A nanobody against cofilin from Gigasporaceae

The target is the actin-binding protein cofilin, from Gigasporaceae: MYKYILYKFSDDKTHFIIDKAVETTASDENDGTNYKKSYEKFYAEITIKKVPYFAVYDFDYEKLGEGHRKKIIFISWIPANADILNKFLSAASKQILVTKLDVSFQIQGIEAKDIVFETVLDKVRKLK

The starting binder is a nanobody of 112 residues: EVQLVESGGGLVQAGGSLRLSCVASGITLGDDVLAWYRQPPGNERDWVATIAGSKTLYADSVKGRFTVSRDNAKNTLYLQMNSLEPEDTATYYCWDWNNRIWGQGTLVTVSS

Here is the predicted structure of the unmutated complex.
């Protein structure tokens, strides 16, 4: 149903709220070219954020010799230049969200390069 | 029924000290992410301090004067407030991030 959901802290910093939910399109699942293209749209959106964001992303990839695979991944975006309260709360509270969402694969970005498609792809392909 | 109950507020002269307590019932505080907030009269609720595991963070306005701590044997969160100033006058609330529950608040009034 959803390709990804974005979460952020409430304005008063007491809980997580849904910022947006993006529905899966037919082109998102078409082939390997579209997998990267779809991810890069999400990537461009999240990496411009100046405060922490958290995402559940339905990651499509090709596993060599095995074909198309899907993996639900949790991405935390905690930009290096965020203020100290936002960084502290992100570290202290993200596991609360991860547990509620029941997502086992996590990756964190403090700089854009940490979560480029190829980095995520390499990590996902190492899963057994 | 899950509750957080604050106590220890009152009237104190500037320069004085108070210790606030927040006692939990129906839940175990454990290693929850816990915070103190305050609402000055006629203003919005402001963040004061957070404790997560052994780590703490304070608002700049209270740093060096306030200390947050917890005693898991008593299922209690504390706020030690020293060198109180009139601008510290507020209703103080405890917050549990994990259970998403507020206390009822305790009023601190600091007179000049």

The site combines a helical surface of the target (Ile84, Leu85, Phe88, Leu89, Ala92, Ser93 and Ile96), a loop running from Asp12 to His15, and the strand residues Phe9 and Phe16. The binder meets it with all three CDR loops and with framework residues Tyr37, Trp47 and Trp102. Residues are numbered sequentially along each chain, not by an antibody scheme.

All structures and binding outcomes here are computer predictions, not measurements. Each design is made from the best one so far, called the parent, and compared with it.

The first design combines Leu57His in CDR2 with Asn98Val in CDR3 and is predicted to lose much of the parent's affinity. Leu57 rests on the target's Ile84, Leu85 and Phe88, and Asn98 on its Ile96, but the variant cannot be placed reliably. A polar histidine seems ill suited to so greasy a patch, although either swap could be responsible.

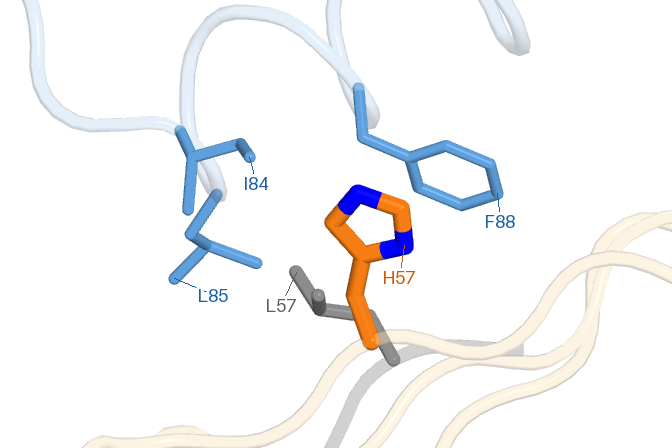
Leu57His beside the target's Ile84, Leu85 and Phe88, with the old side chain gray, the new one orange and target residues blue. Only one of the repeated predictions is pictured each time, with dashes for its possible hydrogen bonds; the text counts only contacts that most of the models share.

Against the parent, Leu57Ser is predicted to make a far poorer binder. No dependable binding arrangement emerges. Serine is short and polar, and probably leaves bare the hydrophobic surface that leucine covers on the target's Ile84, Leu85 and Phe88.

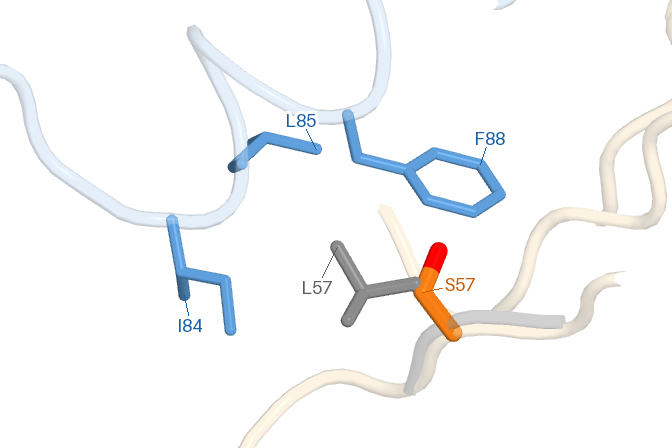
Leu57Ser with the target's Ile84, Leu85 and Phe88.

Computationally, the design carrying Leu57Tyr and Arg100Tyr binds very unfavorably compared with the parent. Its position on the target is uncertain. Tyrosine puts a broad, rigid ring where leucine meets the helical patch, while the CDR3 swap removes an arginine that lies against the target's His15. The two effects cannot be separated.

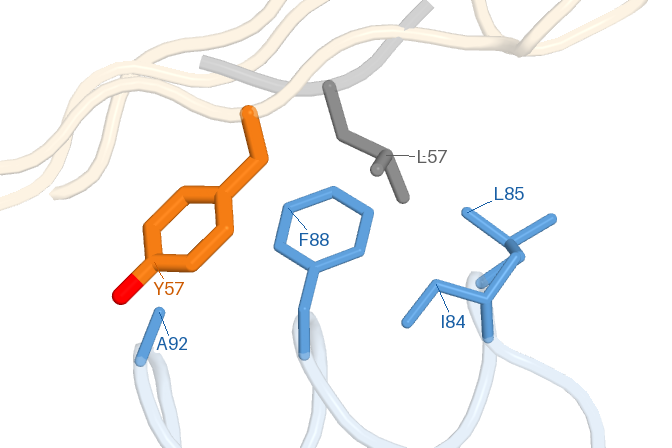
Leu57Tyr near the target's Ile84, Leu85, Phe88 and Ala92.

After Thr56Leu in CDR2, the binder is expected to show a large loss in affinity. Thr56 only grazes the target's Phe88, yet the leucine variant has no well-defined placement. So slight a contact does not explain the result.

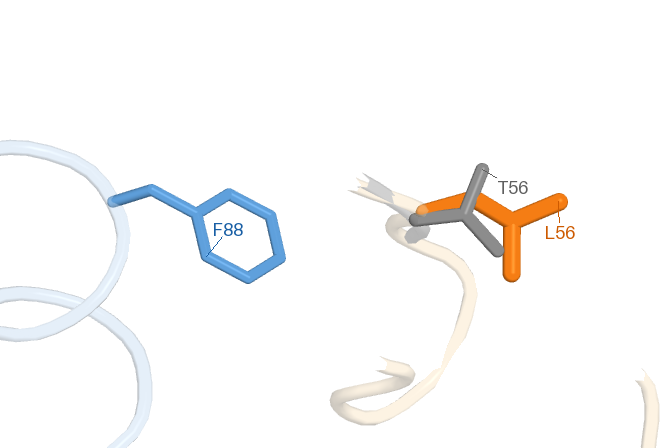
Thr56Leu and the target's Phe88.

Val33Phe, in CDR1, is predicted to leave the binder much weaker than the parent. Valine sits against the target's Ala92, and with phenylalanine the complex is no longer modelled with confidence. A compact side chain can lie close to a helix at an alanine, where a large ring may hold the surfaces apart.

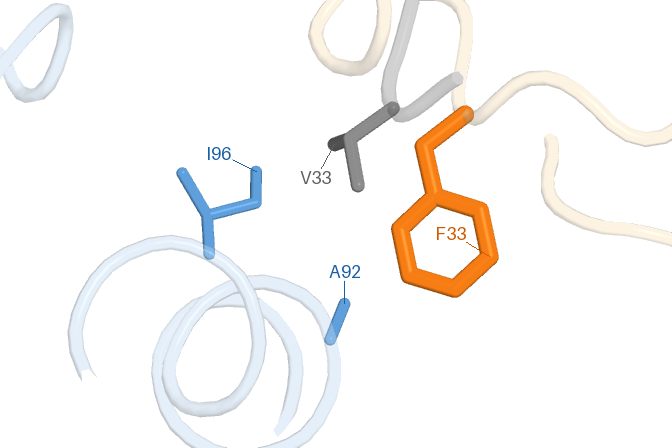
Val33Phe near the target's Ala92 and Ile96.

With Trp95Phe in CDR3, computed binding falls far below the parent's. Trp95 both presses against the target's Thr14 and hydrogen bonds to its backbone. Phenylalanine is still aromatic, but it is smaller and lacks the indole NH, which may be why the variant finds no convincing fit.

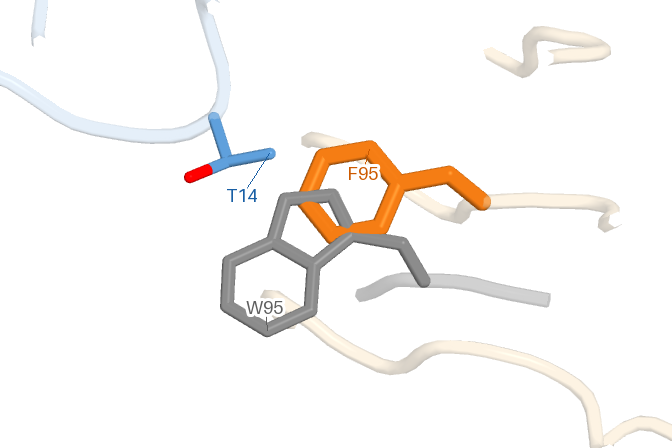
Trp95Phe beside the target's Thr14.

After Asp32Asn in CDR1, the binder shows a predicted gain in affinity. Neither side chain makes a steady contact with the target, so contacts do not account for the gain. The swap removes a negative charge with little change in shape, and might act through electrostatics or loop conformation. This design becomes the parent.

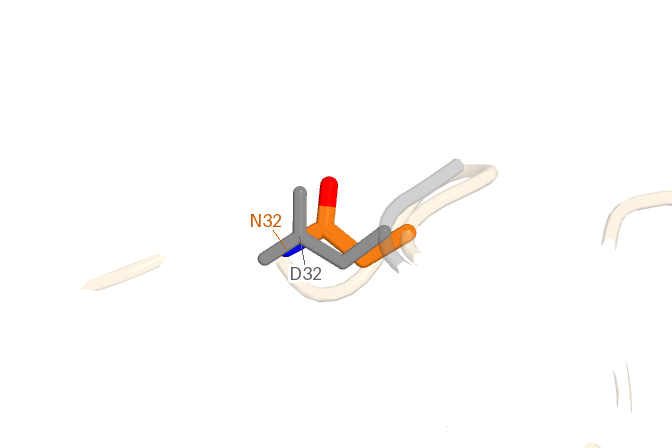
Asp32Asn, with no target residue close enough to be drawn.

Against the new parent, Thr56Leu with Asn98Val is predicted to give a far poorer binder. Thr56 skims the target's Phe88 and Asn98 leans on its Ile96, whereas the variant's contacts are unresolved. Thr56Leu was already costly alone, so this says little about valine at position 98.

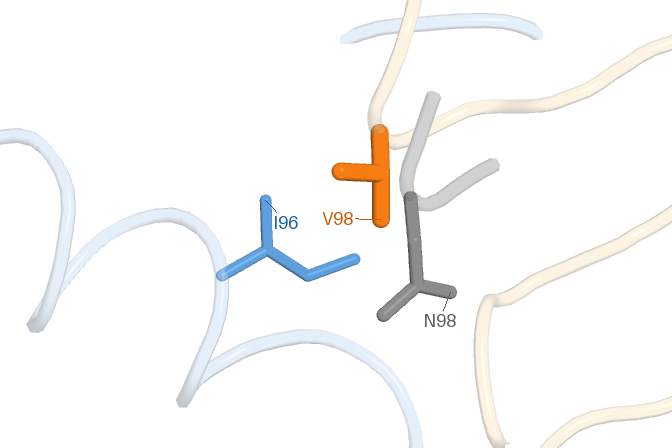
Asn98Val beside the target's Ile96.

Computationally, the binder carrying Val33Ile binds favorably compared with the parent. Isoleucine keeps valine's contact with the target's Ala92 and also reaches Ser93. It has the same branching near the backbone and one more carbon, and appears to fill space that phenylalanine could not use. There are costs elsewhere: the binder's Tyr37 loses its hydrogen bond to the backbone of the target's Lys13, and Trp97 and Asn98 lose touch with the target's Ile96. Ile33 joins Asn32 in the parent.

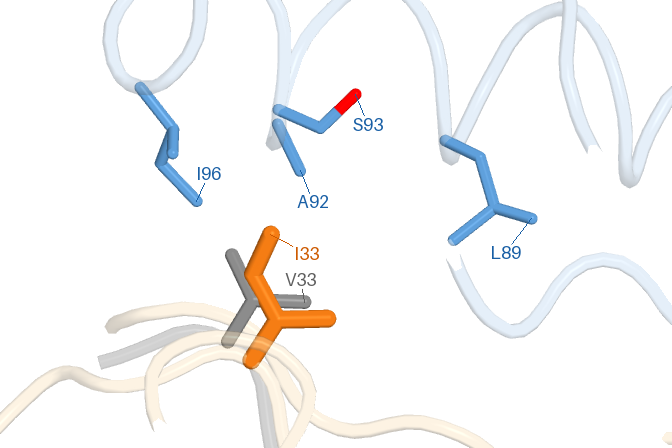
Val33Ile among the target's Leu89, Ala92, Ser93 and Ile96.

After Leu57Phe, predicted affinity drops sharply. The parent's leucine nestles against the target's Ile84, Leu85 and Phe88, while the variant has no trustworthy orientation. Phenylalanine is amply hydrophobic, so this result and the serine one together suggest that the patch needs leucine's size and branched shape as well as its nonpolar character.

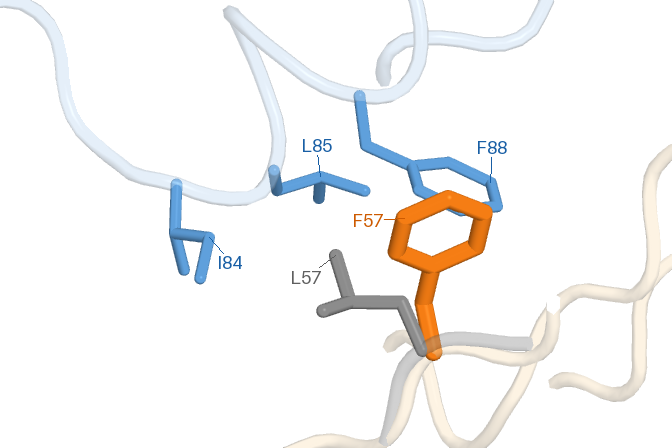
Leu57Phe with the target's Ile84, Leu85 and Phe88.

Trp97Asn, in CDR3, is predicted to leave the binder far weaker. In this parent, Trp97 touches the target's Phe9, Thr14, His15, Phe16 and Ser93 and hydrogen bonds to the backbone of Lys13. Asparagine can form hydrogen bonds but offers little surface for a pocket lined partly with aromatic rings, a likely reason that no clear complex is obtained.

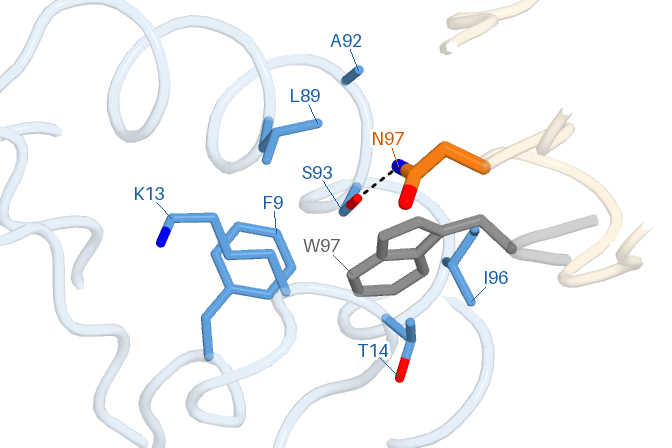
Trp97Asn near the target's Phe9, Lys13, Thr14, Leu89, Ser93 and Ile96.

The design carrying Trp97Phe and Arg100Leu is computed to bind more favorably than the parent. Phe97 gives up the hydrogen bond to the target's Lys13, but keeps Phe9, Thr14, His15, Phe16 and Ser93 and adds Leu89 and Ile96. The binder's Asn98 also regains the target's Ile96. Where Arg100 rested on the target's His15, Leu100 only brushes Thr14 and His15. The smaller ring may seat better between loop and helix, but neither swap is tested alone, so the credit belongs to the pair. Both pass into the parent.

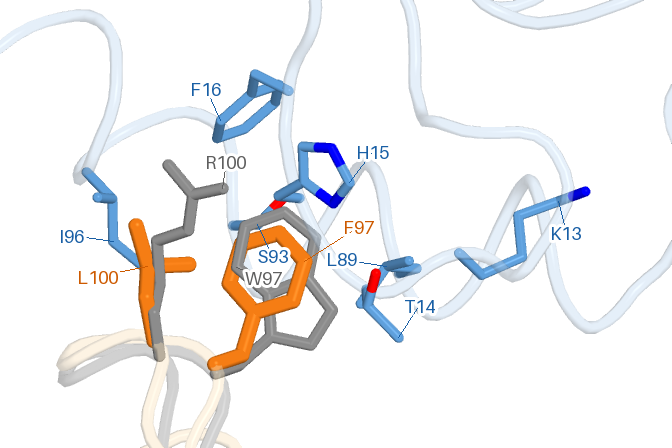
Trp97Phe and Arg100Leu with the target's Lys13 to Phe16, Leu89, Ser93 and Ile96.

After Trp95Gln and Asn98Met, the binder is expected to suffer a large loss in affinity. The parent's contacts here, Trp95 with the target's Thr14 and Asn98 with its Ile96, give way to an ill-defined complex. Glutamine can donate a hydrogen bond but lacks the rigid ring that probably holds tryptophan's donor in place. Methionine may also contribute to the loss.

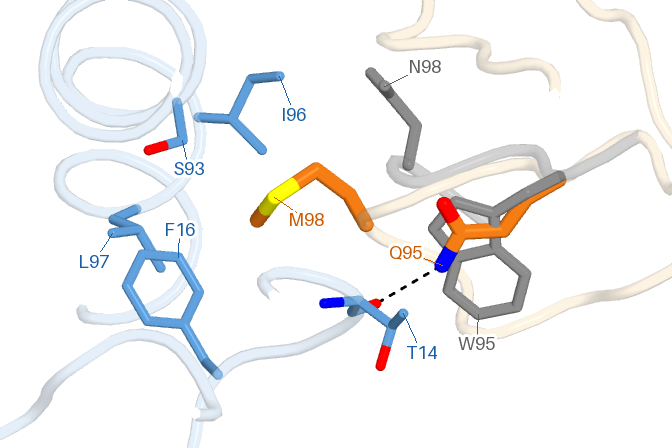
Trp95Gln and Asn98Met near the target's Thr14, Phe16, Ser93 and Ile96.

Against the parent, Ile33Met with Phe97Tyr is predicted to make a much poorer binder. Met33 extends beyond the target's Ala92 and Ser93 to Leu89 and Ile96, while Tyr97 retains only Phe9 and Thr14, losing His15, Phe16, Leu89, Ser93 and Ile96. In CDR2, Thr50 picks up the target's Leu89 and Ala52 leaves its Phe88. Methionine may crowd the ring out of its pocket, or the tyrosine hydroxyl may resist burial. Either way, the new contacts do not appear to repay those lost.

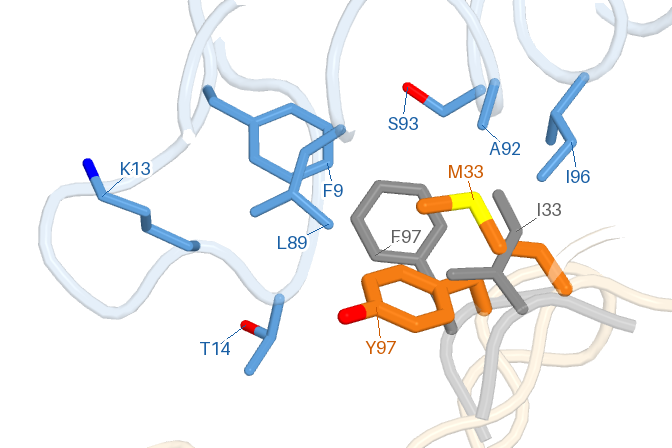
Ile33Met and Phe97Tyr near the target's Phe9, Thr14, Leu89, Ala92, Ser93 and Ile96.

Computationally, the binder carrying Thr56Tyr binds comparably to the parent. Tyrosine, like threonine, makes only glancing contact with the target's Phe88, so its ring seems to add nothing useful. Bulk alone is therefore an unlikely explanation for the earlier leucine result, though that came in a different parent. Thr56 is retained.

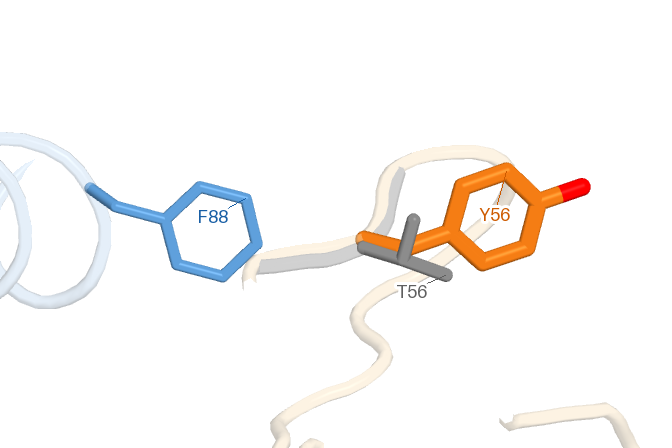
Thr56Tyr and the target's Phe88.

After Asn98Asp and Leu100Phe, the binder shows a steep fall in predicted affinity, and its placement becomes uncertain. Aspartate brings a negative charge to a position that rests on the target's nonpolar Ile96. Phenylalanine adds bulk where leucine just skirts the target's Thr14 and His15. Either could be the cause.

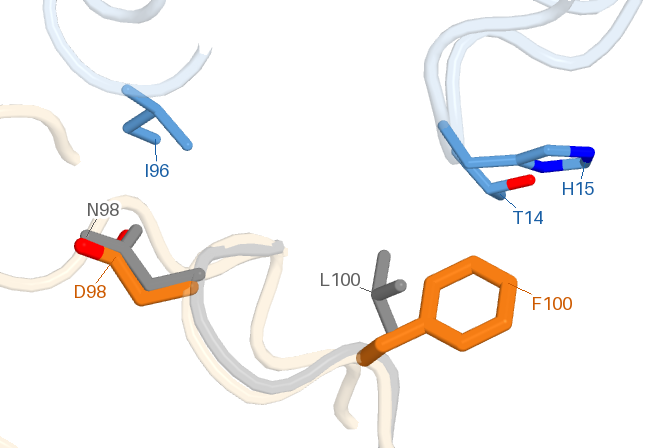
Asn98Asp and Leu100Phe near the target's Thr14, His15 and Ile96.

Phe97Leu is predicted to leave the binder far weaker than the parent. The phenylalanine ring reaches from the target's Phe9 and Phe16 across to Leu89, Ser93 and Ile96, and with leucine no reliable fit is found. Hydrophobicity alone seems insufficient here: the pocket appears to want a flat aromatic face.

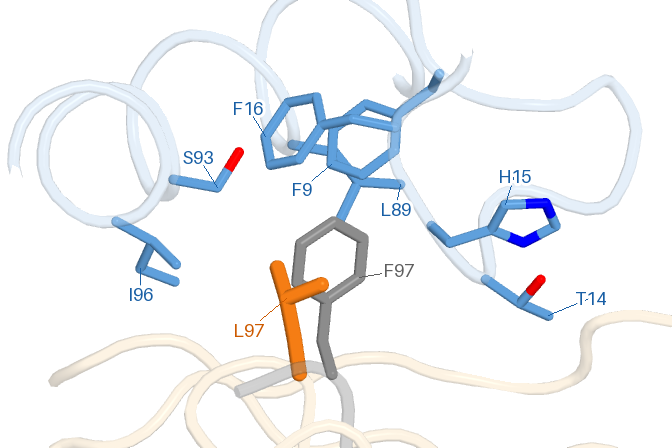
Phe97Leu among the target's Phe9, Thr14, His15, Phe16, Leu89, Ser93 and Ile96.

With Trp95Arg and Leu100Arg, computed binding compares very unfavorably with the parent's, and the variant's contacts cannot be assigned. Arginine at position 100 restores a residue present in earlier parents, so suspicion falls mainly on position 95. There a flexible, charged chain is probably a poor substitute for the indole that covers the target's Thr14 and bonds to its backbone.

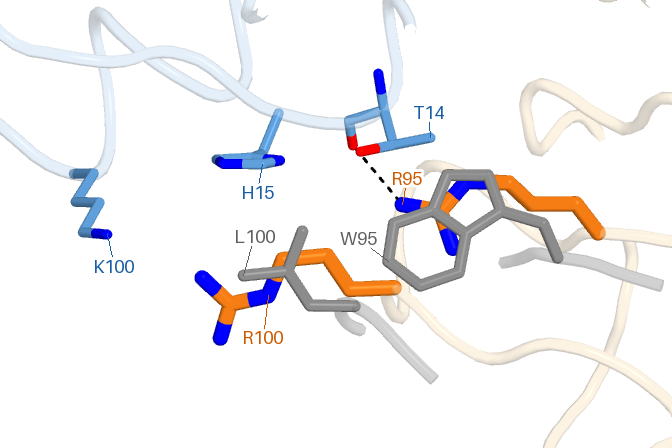
Trp95Arg and Leu100Arg near the target's Thr14, His15 and Lys100.

The best design overall carries Asp32Asn, Val33Ile, Trp97Phe and Arg100Leu. It is predicted to bind far better than the starting nanobody, and its interface is modelled with confidence.

Its sequence is: EVQLVESGGGLVQAGGSLRLSCVASGITLGDNILAWYRQPPGNERDWVATIAGSKTLYADSVKGRFTVSRDNAKNTLYLQMNSLEPEDTATYYCWDFNNLIWGQGTLVTVSS

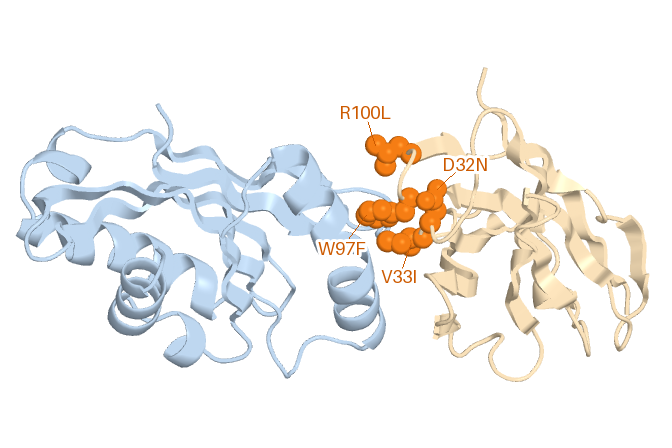
The final complex, with the target pale blue, the binder pale orange and the side chains that differ from the start as orange spheres.

For this target, the predictions favor closely fitted side chains at a few binder positions. Position 97 needs an aromatic ring in the pocket between the target's Phe9, Phe16, loop and helix, with phenylalanine in the best design. Position 95 favors tryptophan, which combines packing and a backbone hydrogen bond at the target's Thr14. Position 57 favors leucine against the target's Ile84, Leu85 and Phe88, and position 33 a compact, branched side chain, preferably isoleucine, against its Ala92 and Ser93.

Around these, the binder's Tyr37 and Trp102 hold the target's loop, Trp47 covers its Leu85, and Thr50, Ala52 and Lys55 meet its Phe88, though none of these is varied. The predictions also favor asparagine over aspartate at position 32. Asn98 and Leu100 are reasonable to keep, but neither position is changed on its own.

The predictions disfavor serine or phenylalanine at 57, phenylalanine at 33 or 95, asparagine or leucine at 97, and leucine at 56. A nonpolar side chain is thus no guarantee of a fit, and each part of this site appears to call for a particular shape.